An arginine on a loop of acyl carrier protein, our target, puts a long, positively charged side chain into a site it shares with aspartates, isoleucines and leucines. We approach this site with a nanobody, one swap at a time.

Target sequence: MALLQLTCNIYGIRMNTVDERLKTIILSTMRIGIDLEDIEEETDLINDLLFDSIQVLRLISRIEEEFAITIENEDSLVELVQNYGLLKGFIEKTVTGDSRC

Starting nanobody: EVQLVESGGGLVQAGGSLRLSCAASGFTISGFTMYWYRQAPGKEREWVAAINTGGNTNYADSVKGRFTISRDNSKNTVYLQMNSLKPEDTAVYYCNVYIYPNVYTFRDYWGQGTQVTVSS

Predicted complex (target, then binder):
Amino acid sequence: MALLQLTCNIYGIRMNTVDERLKTIILSTMRIGIDLEDIEEETDLINDLLFDSIQVLRLISRIEEEFAITIENEDSLVELVQNYGLLKGFIEKTVTGDSRC
Amino acid sequence: EVQLVESGGGLVQAGGSLRLSCAASGFTISGFTMYWYRQAPGKEREWVAAINTGGNTNYADSVKGRFTISRDNSKNTVYLQMNSLKPEDTAVYYCNVYIYPNVYTFRDYWGQGTQVTVSS
């Protein structure tokens, strides 16, 4: 049995994947009518999903709240929001490195 | 006062073309993403197209390749060029903008709509 403080799966409680949780946040923030399946690894949130600067800020706030992380380097964030797979990978790495539920 | 006024709707045969216009007043469209929506009788309003401040566009799958959104910031106007029209494109078409006074609030503005009717 893994140490309870090191995992998010305590007593059979299961959490959705980063992919699922991140897509939910993106869909709730965007204003165009696309489906979850249209968000692909190469999706550019700015140029494909047409996020403006305020929507990016709201997205960041929602991500920080949902995953309990702090995104400190705003310059790299523009690059991350232009590639869904990179954004997801950044979150996955950050959550794994700071594994507190 | 923010206003959006759509025009250019009408009756057209299937396979035909129409160009819709959305004249904006009370704000400058150059700073905002602009949207077209439509609502057919008995259906929910659905997104059709969007164009951001940099001119990047996206479209609903049902209109991709047939419709083109564009903007002319000097005329404060957004356009929807509709080609190869089908009876299922029959709807009231609405222009929309989403304006943020700050990161915590926003205001949706809608035009009154323009009717497009595509006969078979």
């Amino acid at each position: 049995m893994a140490l309870l403080q090191l995992t998010c799966n305590i007593y059979g409680i299961r959490m959705n994947t980063v992919d699922e949780r991140l897509k939910t946040i993106i869909l709730s923030t965007m204003r165009i009518g696309i489906d979850l399946e249209d968000i692909e690894e190469e999706t550019d949130l700015i140029n494909d999903l047409l996020f403006d600067s305020i929507q990016v800020l709201r997205l960041i706030s929602r991500i920080e709240e949902e995953f309990a992380i702090t995104i400190e380097n705003e310059d790299s964030l523009v690059e991350l929001v232009q590639n869904y797979g990179l954004l997801k990978g950044f979150i996955e790495k950050t959550v794994t490195g700071d594994s507190r539920c | 006062e923010v206003q959006l006024v759509e025009s250019g709707g009408g009756l057209v045969q299937a396979g035909g073309s129409l160009r819709l216009s959305c004249a904006a007043s009370g704000f400058t469209i150059s700073g905002f993403t602009m949207y077209w929506y439509r609502q057919a009788p008995g259906k929910e309003r659905e997104w059709v197209a969007a164009i951001n401040t940099g001119g990047n566009t996206n479209y609903a799958d049902s209109v991709k390749g047939r419709f083109t959104i564009s903007r002319d910031n000097s005329k404060n106007t957004v356009y929807l060029q509709m080609n190869s029209l089908k009876p299922e494109d029959t709807a009231v078409y609405y222009c929309n903008v989403y304006i943020y006074p700050n990161v915590y609030t926003f205001r949706d503005y809608w035009g009154q709509g323009t009717q497009v009717t595509v006969s078979s």

The structures here are computed rather than measured, so read every effect on binding as a prediction. Numbering runs sequentially along each chain and follows no antibody scheme. Each step is compared with the best design so far, initially the starting nanobody, which cannot be placed reliably on the target.

## Step 1: N58S

Problem: Is predicted binding tighter or looser after N58S, in the binder's CDR2 loop?

Solution: Looser. Serine is shorter than asparagine and lacks its amide, but neither version docks reliably, so contacts cannot explain the loss. Asn58 stays.

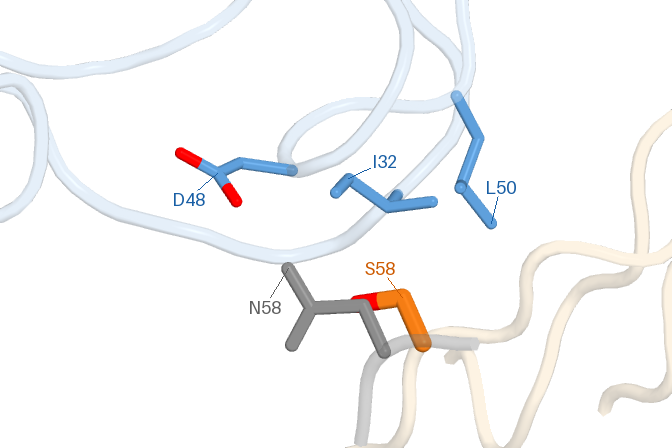
N58S with target Ile32, Asp48 and Leu50, showing the old side chain in gray, the new in orange and target residues in blue. The close-ups each come from a single predicted structure, whose polar contacts are dashed; the text follows the consensus of the predictions, so the two can differ.

## Step 2: D108Q

Problem: Suppose D108Q goes into CDR3. What happens to binding?

Solution: Predicted binding decreases. The swap removes a negative charge, whose role is unclear without a dependable pose for either design. Asp108 remains.

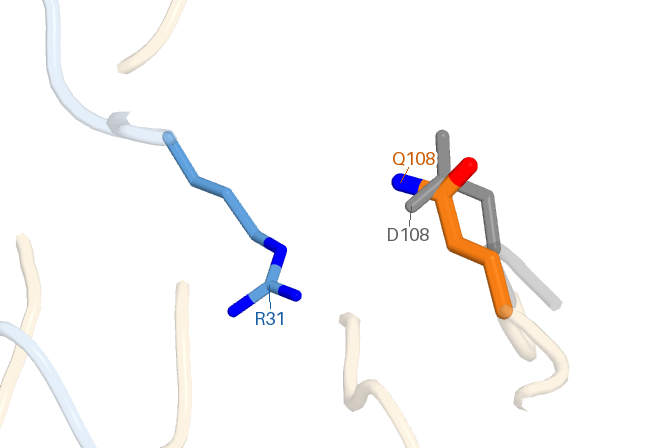
D108Q with target Arg31.

## Step 3: A50S

Problem: Does A50S, in CDR2, make a better or a worse binder?

Solution: A worse one, as modelled. Serine adds a hydroxyl to a small nonpolar side chain, and the binder's placement remains uncertain. We keep Ala50.

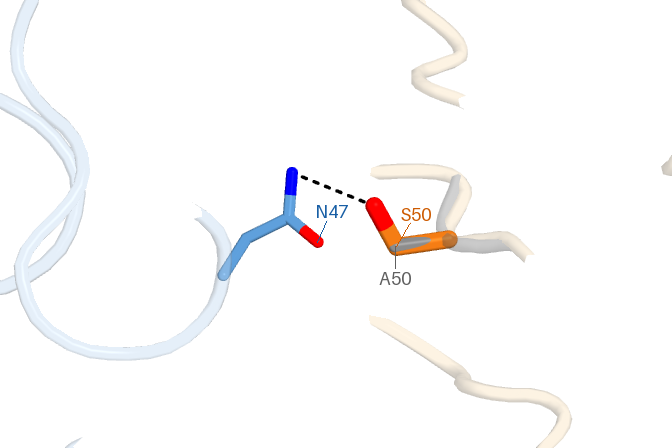
A50S with target Asn47, the old binder laid onto the new pose.

## Step 4: Y100L

Problem: Tighter or looser binding after Y100L, in CDR3?

Solution: Looser, by prediction. Leucine gives up the aromatic ring and hydroxyl, though neither model is firm enough to show what they touch. Tyr100 stays.

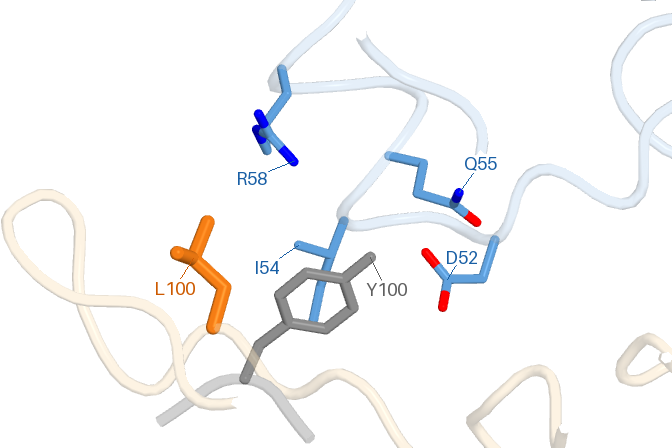
Y100L with target Asp52, Ile54, Gln55 and Arg58.

## Step 5: Y100W

Problem: What happens to binding with Y100W at the same position?

Solution: Predicted binding stays about level. The binder does now settle into a pose, with Trp100 against target Asp52 and Ile54. Since leucine fares worse, the position may prefer an aromatic ring. With no clear gain, Tyr100 remains.

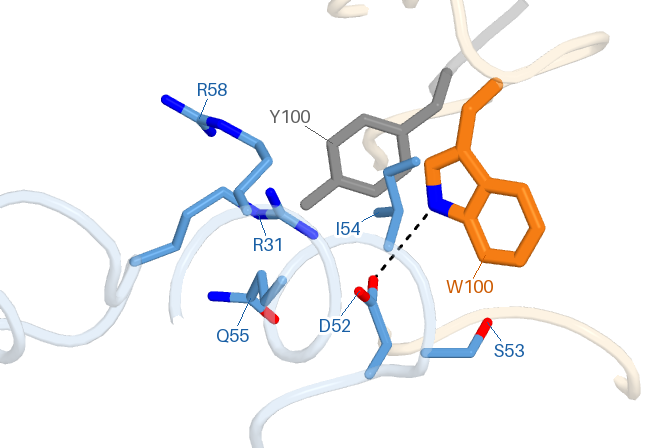
Y100W with target residues including Arg31, Asp52 and Ile54.

## Step 6: N52S

Problem: Would you expect a better or a worse binder from N52S, in CDR2?

Solution: The prediction is a worse binder. Serine has less reach and fewer hydrogen-bonding options, but with both poses uncertain, that explanation is a guess. Asn52 is kept.

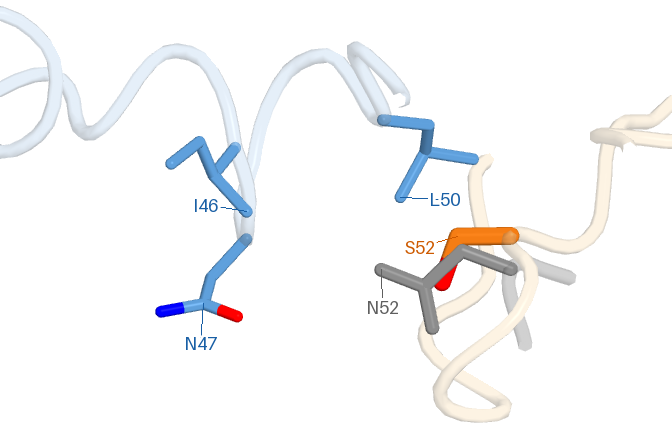
N52S with target Ile46, Asn47 and Leu50.

## Step 7: Y35F

Problem: Does binding tighten or loosen with Y35F, in CDR1?

Solution: It is computed to loosen. Only the hydroxyl is removed, which suggests it is useful, although no trustworthy pose reveals a partner. Tyr35 stays.

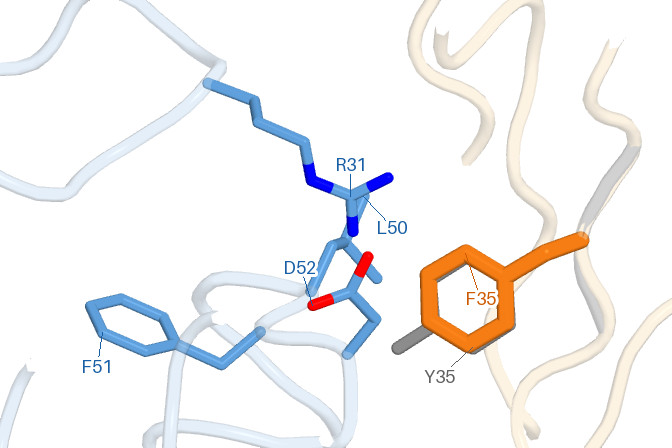
Y35F with target Arg31, Leu50, Phe51 and Asp52, the old binder overlaid on the new pose.

## Step 8: N56Y

Problem: Introduce N56Y into CDR2. How does binding respond?

Solution: Predicted binding increases. The previously unsettled binder takes a defined pose, with Tyr56 resting against target Asn47. A broad ring plausibly offers more packing surface than a small amide. This becomes the best design so far.

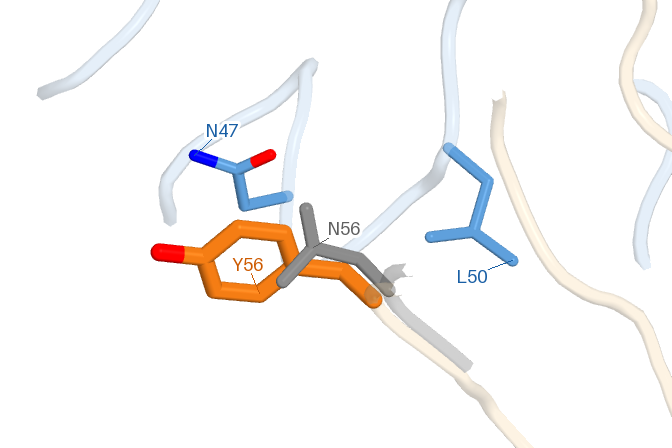
N56Y with target Asn47 and Leu50.

## Step 9: N58R

Problem: Is this new design better or worse with N58R, in CDR2?

Solution: Far worse, by prediction. Binder Asn58 nestles against target Ile32 and Leu50 and hydrogen-bonds to the backbone of Asp48. With arginine, the reliable pose disappears. Serine also loses at this position, so asparagine's particular length and amide probably suit the spot. It stays.

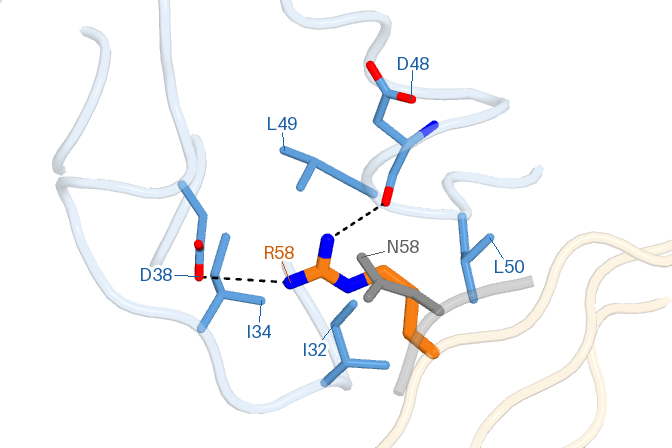
N58R with target residues including Ile32, Asp48 and Leu50.

## Step 10: T33D

Problem: Tighter or looser after T33D, in CDR1?

Solution: Much looser, as computed. Binder Thr33 only grazes target Leu50 and Asp52, yet the aspartate variant has no dependable placement. Repulsion from Asp52 could contribute, as could the loss of threonine's branched shape. Thr33 remains.

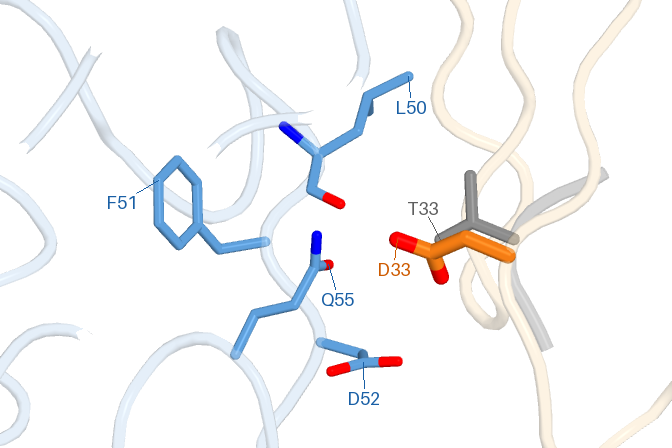
T33D with target Leu50, Phe51, Asp52 and Gln55.

## Step 11: T33S

Problem: What does binding do if the swap is T33S instead?

Solution: Predicted binding falls sharply. Serine keeps the hydroxyl and adds no charge, but the pose is lost again, so repulsion cannot explain both results. Threonine's faint contacts explain little; its branched side chain may support the loop's shape. We keep Thr33.

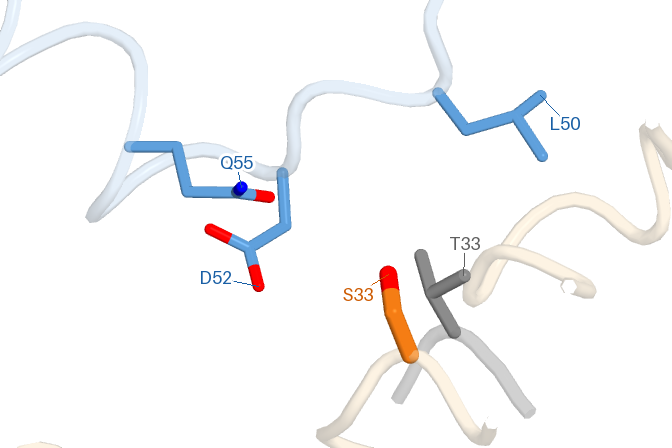
T33S with target Leu50, Asp52 and Gln55.

## Step 12: F106E

Problem: Can you judge whether F106E, in CDR3, gives a better or a worse binder?

Solution: A far better one, as modelled. Phe106 merely brushes target Arg31, whereas Glu106 forms salt bridges with both Arg31 and Arg58. Binder Tyr100 also gains packing against Arg31 and hydrogen bonds to target Arg31 and Asp52. A negative charge seems to suit these arginines and may help organize the surrounding interface. Glu106 is carried forward.

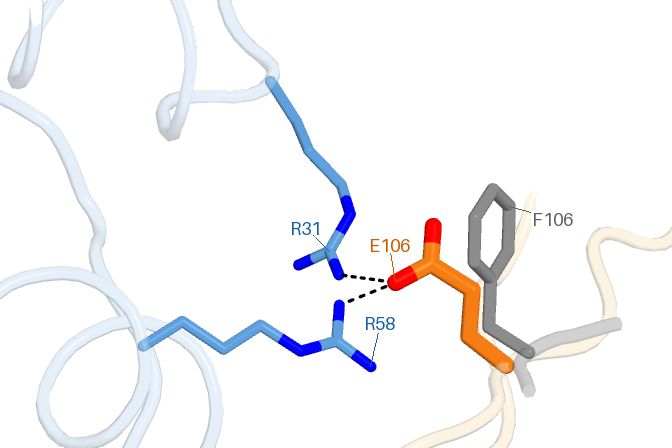
F106E with target Arg31 and Arg58.

## Step 13: Y98N

Problem: Is binding tighter or looser following Y98N, in CDR3?

Solution: It is expected to be looser. Both tyrosine and asparagine lie against target Arg31, so no lost partner explains the result. A ring may simply cover arginine's long side chain better. Tyr98 stays.

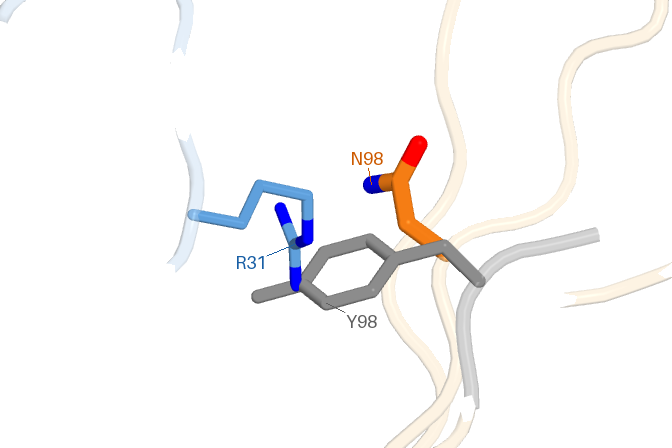
Y98N with target Arg31.

## Step 14: Y56Q

Problem: Suppose CDR2 receives Y56Q. What happens to binding?

Solution: Computed binding decreases. Glutamine still leans on target Asn47, but binder Tyr100 loses its hydrogen bond and packing with target Asp52. The ring at position 56 may steady the whole binder in a way that neither amide tried there does. Tyr56 remains.

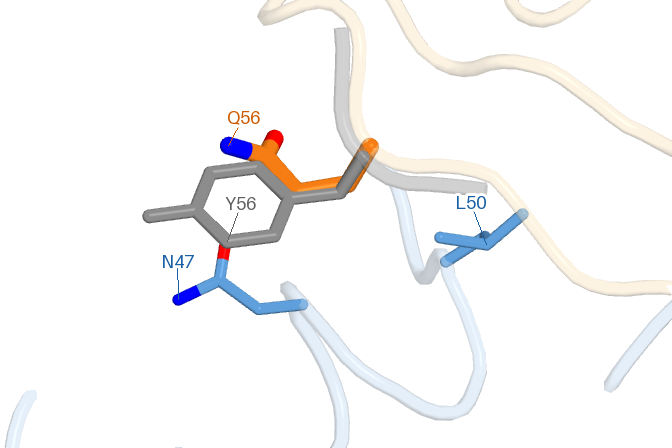
Y56Q with target Asn47 and Leu50.

## Step 15: E106D

Problem: Does E106D, in CDR3, leave us with a better or a worse binder?

Solution: Neither; the prediction stays comparable. The shorter aspartate loses the salt bridges to target Arg31 and Arg58 and only just reaches Arg58. The advantage over phenylalanine may therefore owe more to nearby negative charge than to exact pairing. Glu106 is retained.

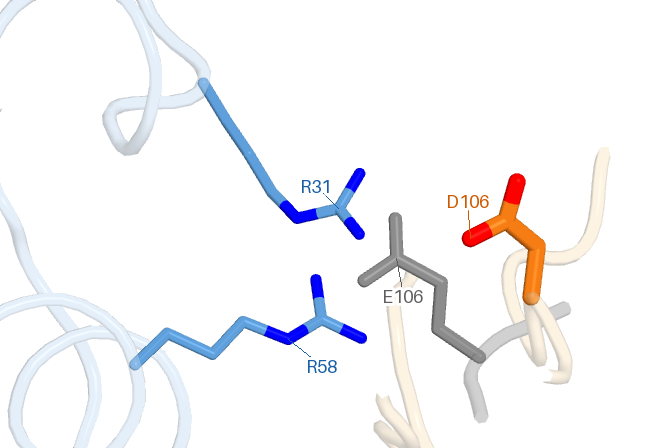
E106D with target Arg31 and Arg58.

## Step 16: M34P

Problem: Tighter or looser binding with M34P, in CDR1?

Solution: Tighter, by prediction. Neither residue touches the target consistently, so contacts do not explain the gain. Proline restricts the backbone and might hold the loop in a favorable shape. Pro34 joins the best design so far.

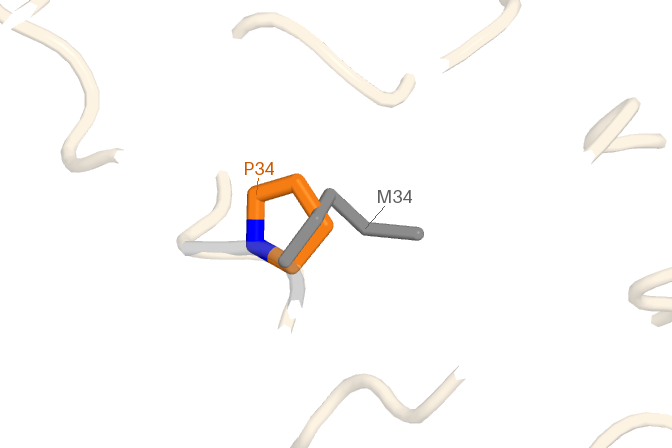
M34P, with no target residue close enough to be drawn.

## Step 17: N52Y

Problem: Put N52Y into CDR2. What becomes of binding?

Solution: Predicted binding drops steeply. Binder Asn52 hydrogen-bonds to target Asn47 and the backbone of Ile46 while sitting against Leu50. With tyrosine, no convincing pose survives. Both a smaller and a larger replacement lose, suggesting that the amide's fit matters. Asn52 stays.

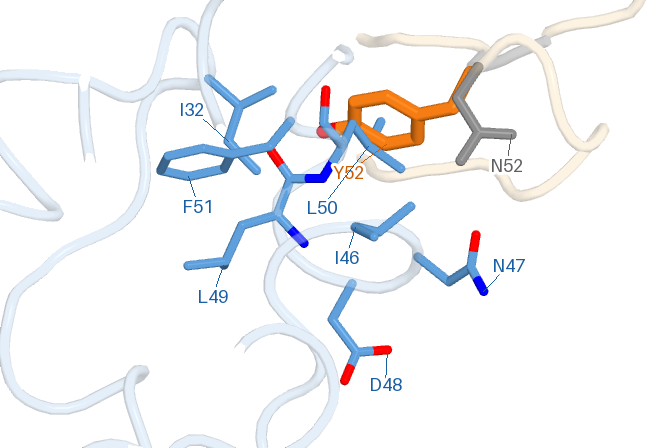
N52Y laid onto the earlier design's pose, with target residues including Ile46, Asn47 and Leu50.

## The resulting design

The best design overall carries N56Y, F106E and M34P. It has a confidently modelled interface and is predicted to bind far better than the start.

Final sequence: EVQLVESGGGLVQAGGSLRLSCAASGFTISGFTPYWYRQAPGKEREWVAAINTGGYTNYADSVKGRFTISRDNSKNTVYLQMNSLKPEDTAVYYCNVYIYPNVYTERDYWGQGTQVTVSS

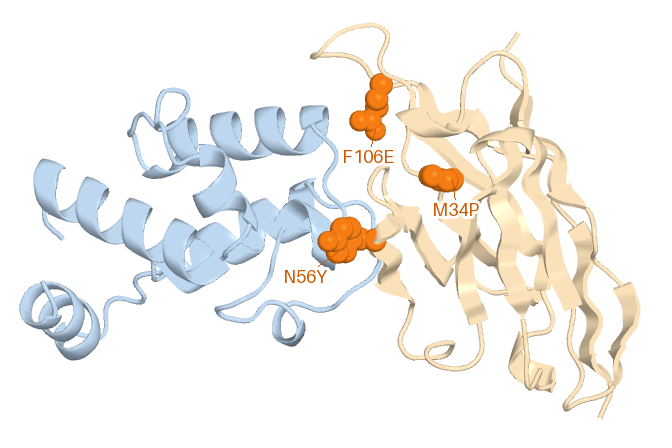
The whole final complex, with the target pale blue, the binder pale orange and side chains that differ from the start as orange spheres.

## What this target wants

The predictions favor surrounding target Arg31 with aromatic rings and negative charge. Binder Tyr35, Tyr98 and Tyr100 lie against it, and framework Tyr37 hydrogen-bonds to its backbone. Position 106 favors an acid near target Arg31 and Arg58, with glutamate and aspartate doing comparably well.

Along target Ile46 to Leu50, the models favor asparagines at binder positions 52 and 58, which hydrogen-bond to the target backbone, and tyrosine at 56. Within CDR1, they prefer threonine at 33 and proline at 34, possibly for loop shape.

Other contacts remain untested. Binder Trp47 covers target Ile32 and Gly33, binder Val103 meets target Ile54, and binder Asp61 sits near the like-charged target Asp38.

The predictions argue against resizing the two asparagines, replacing Thr33, or trading the rings at binder positions 56, 98 and 100 for smaller nonaromatic side chains. They also favor leaving the binder's Ala50, Asp108 and Tyr35 hydroxyl alone, though that evidence comes from designs with uncertain poses.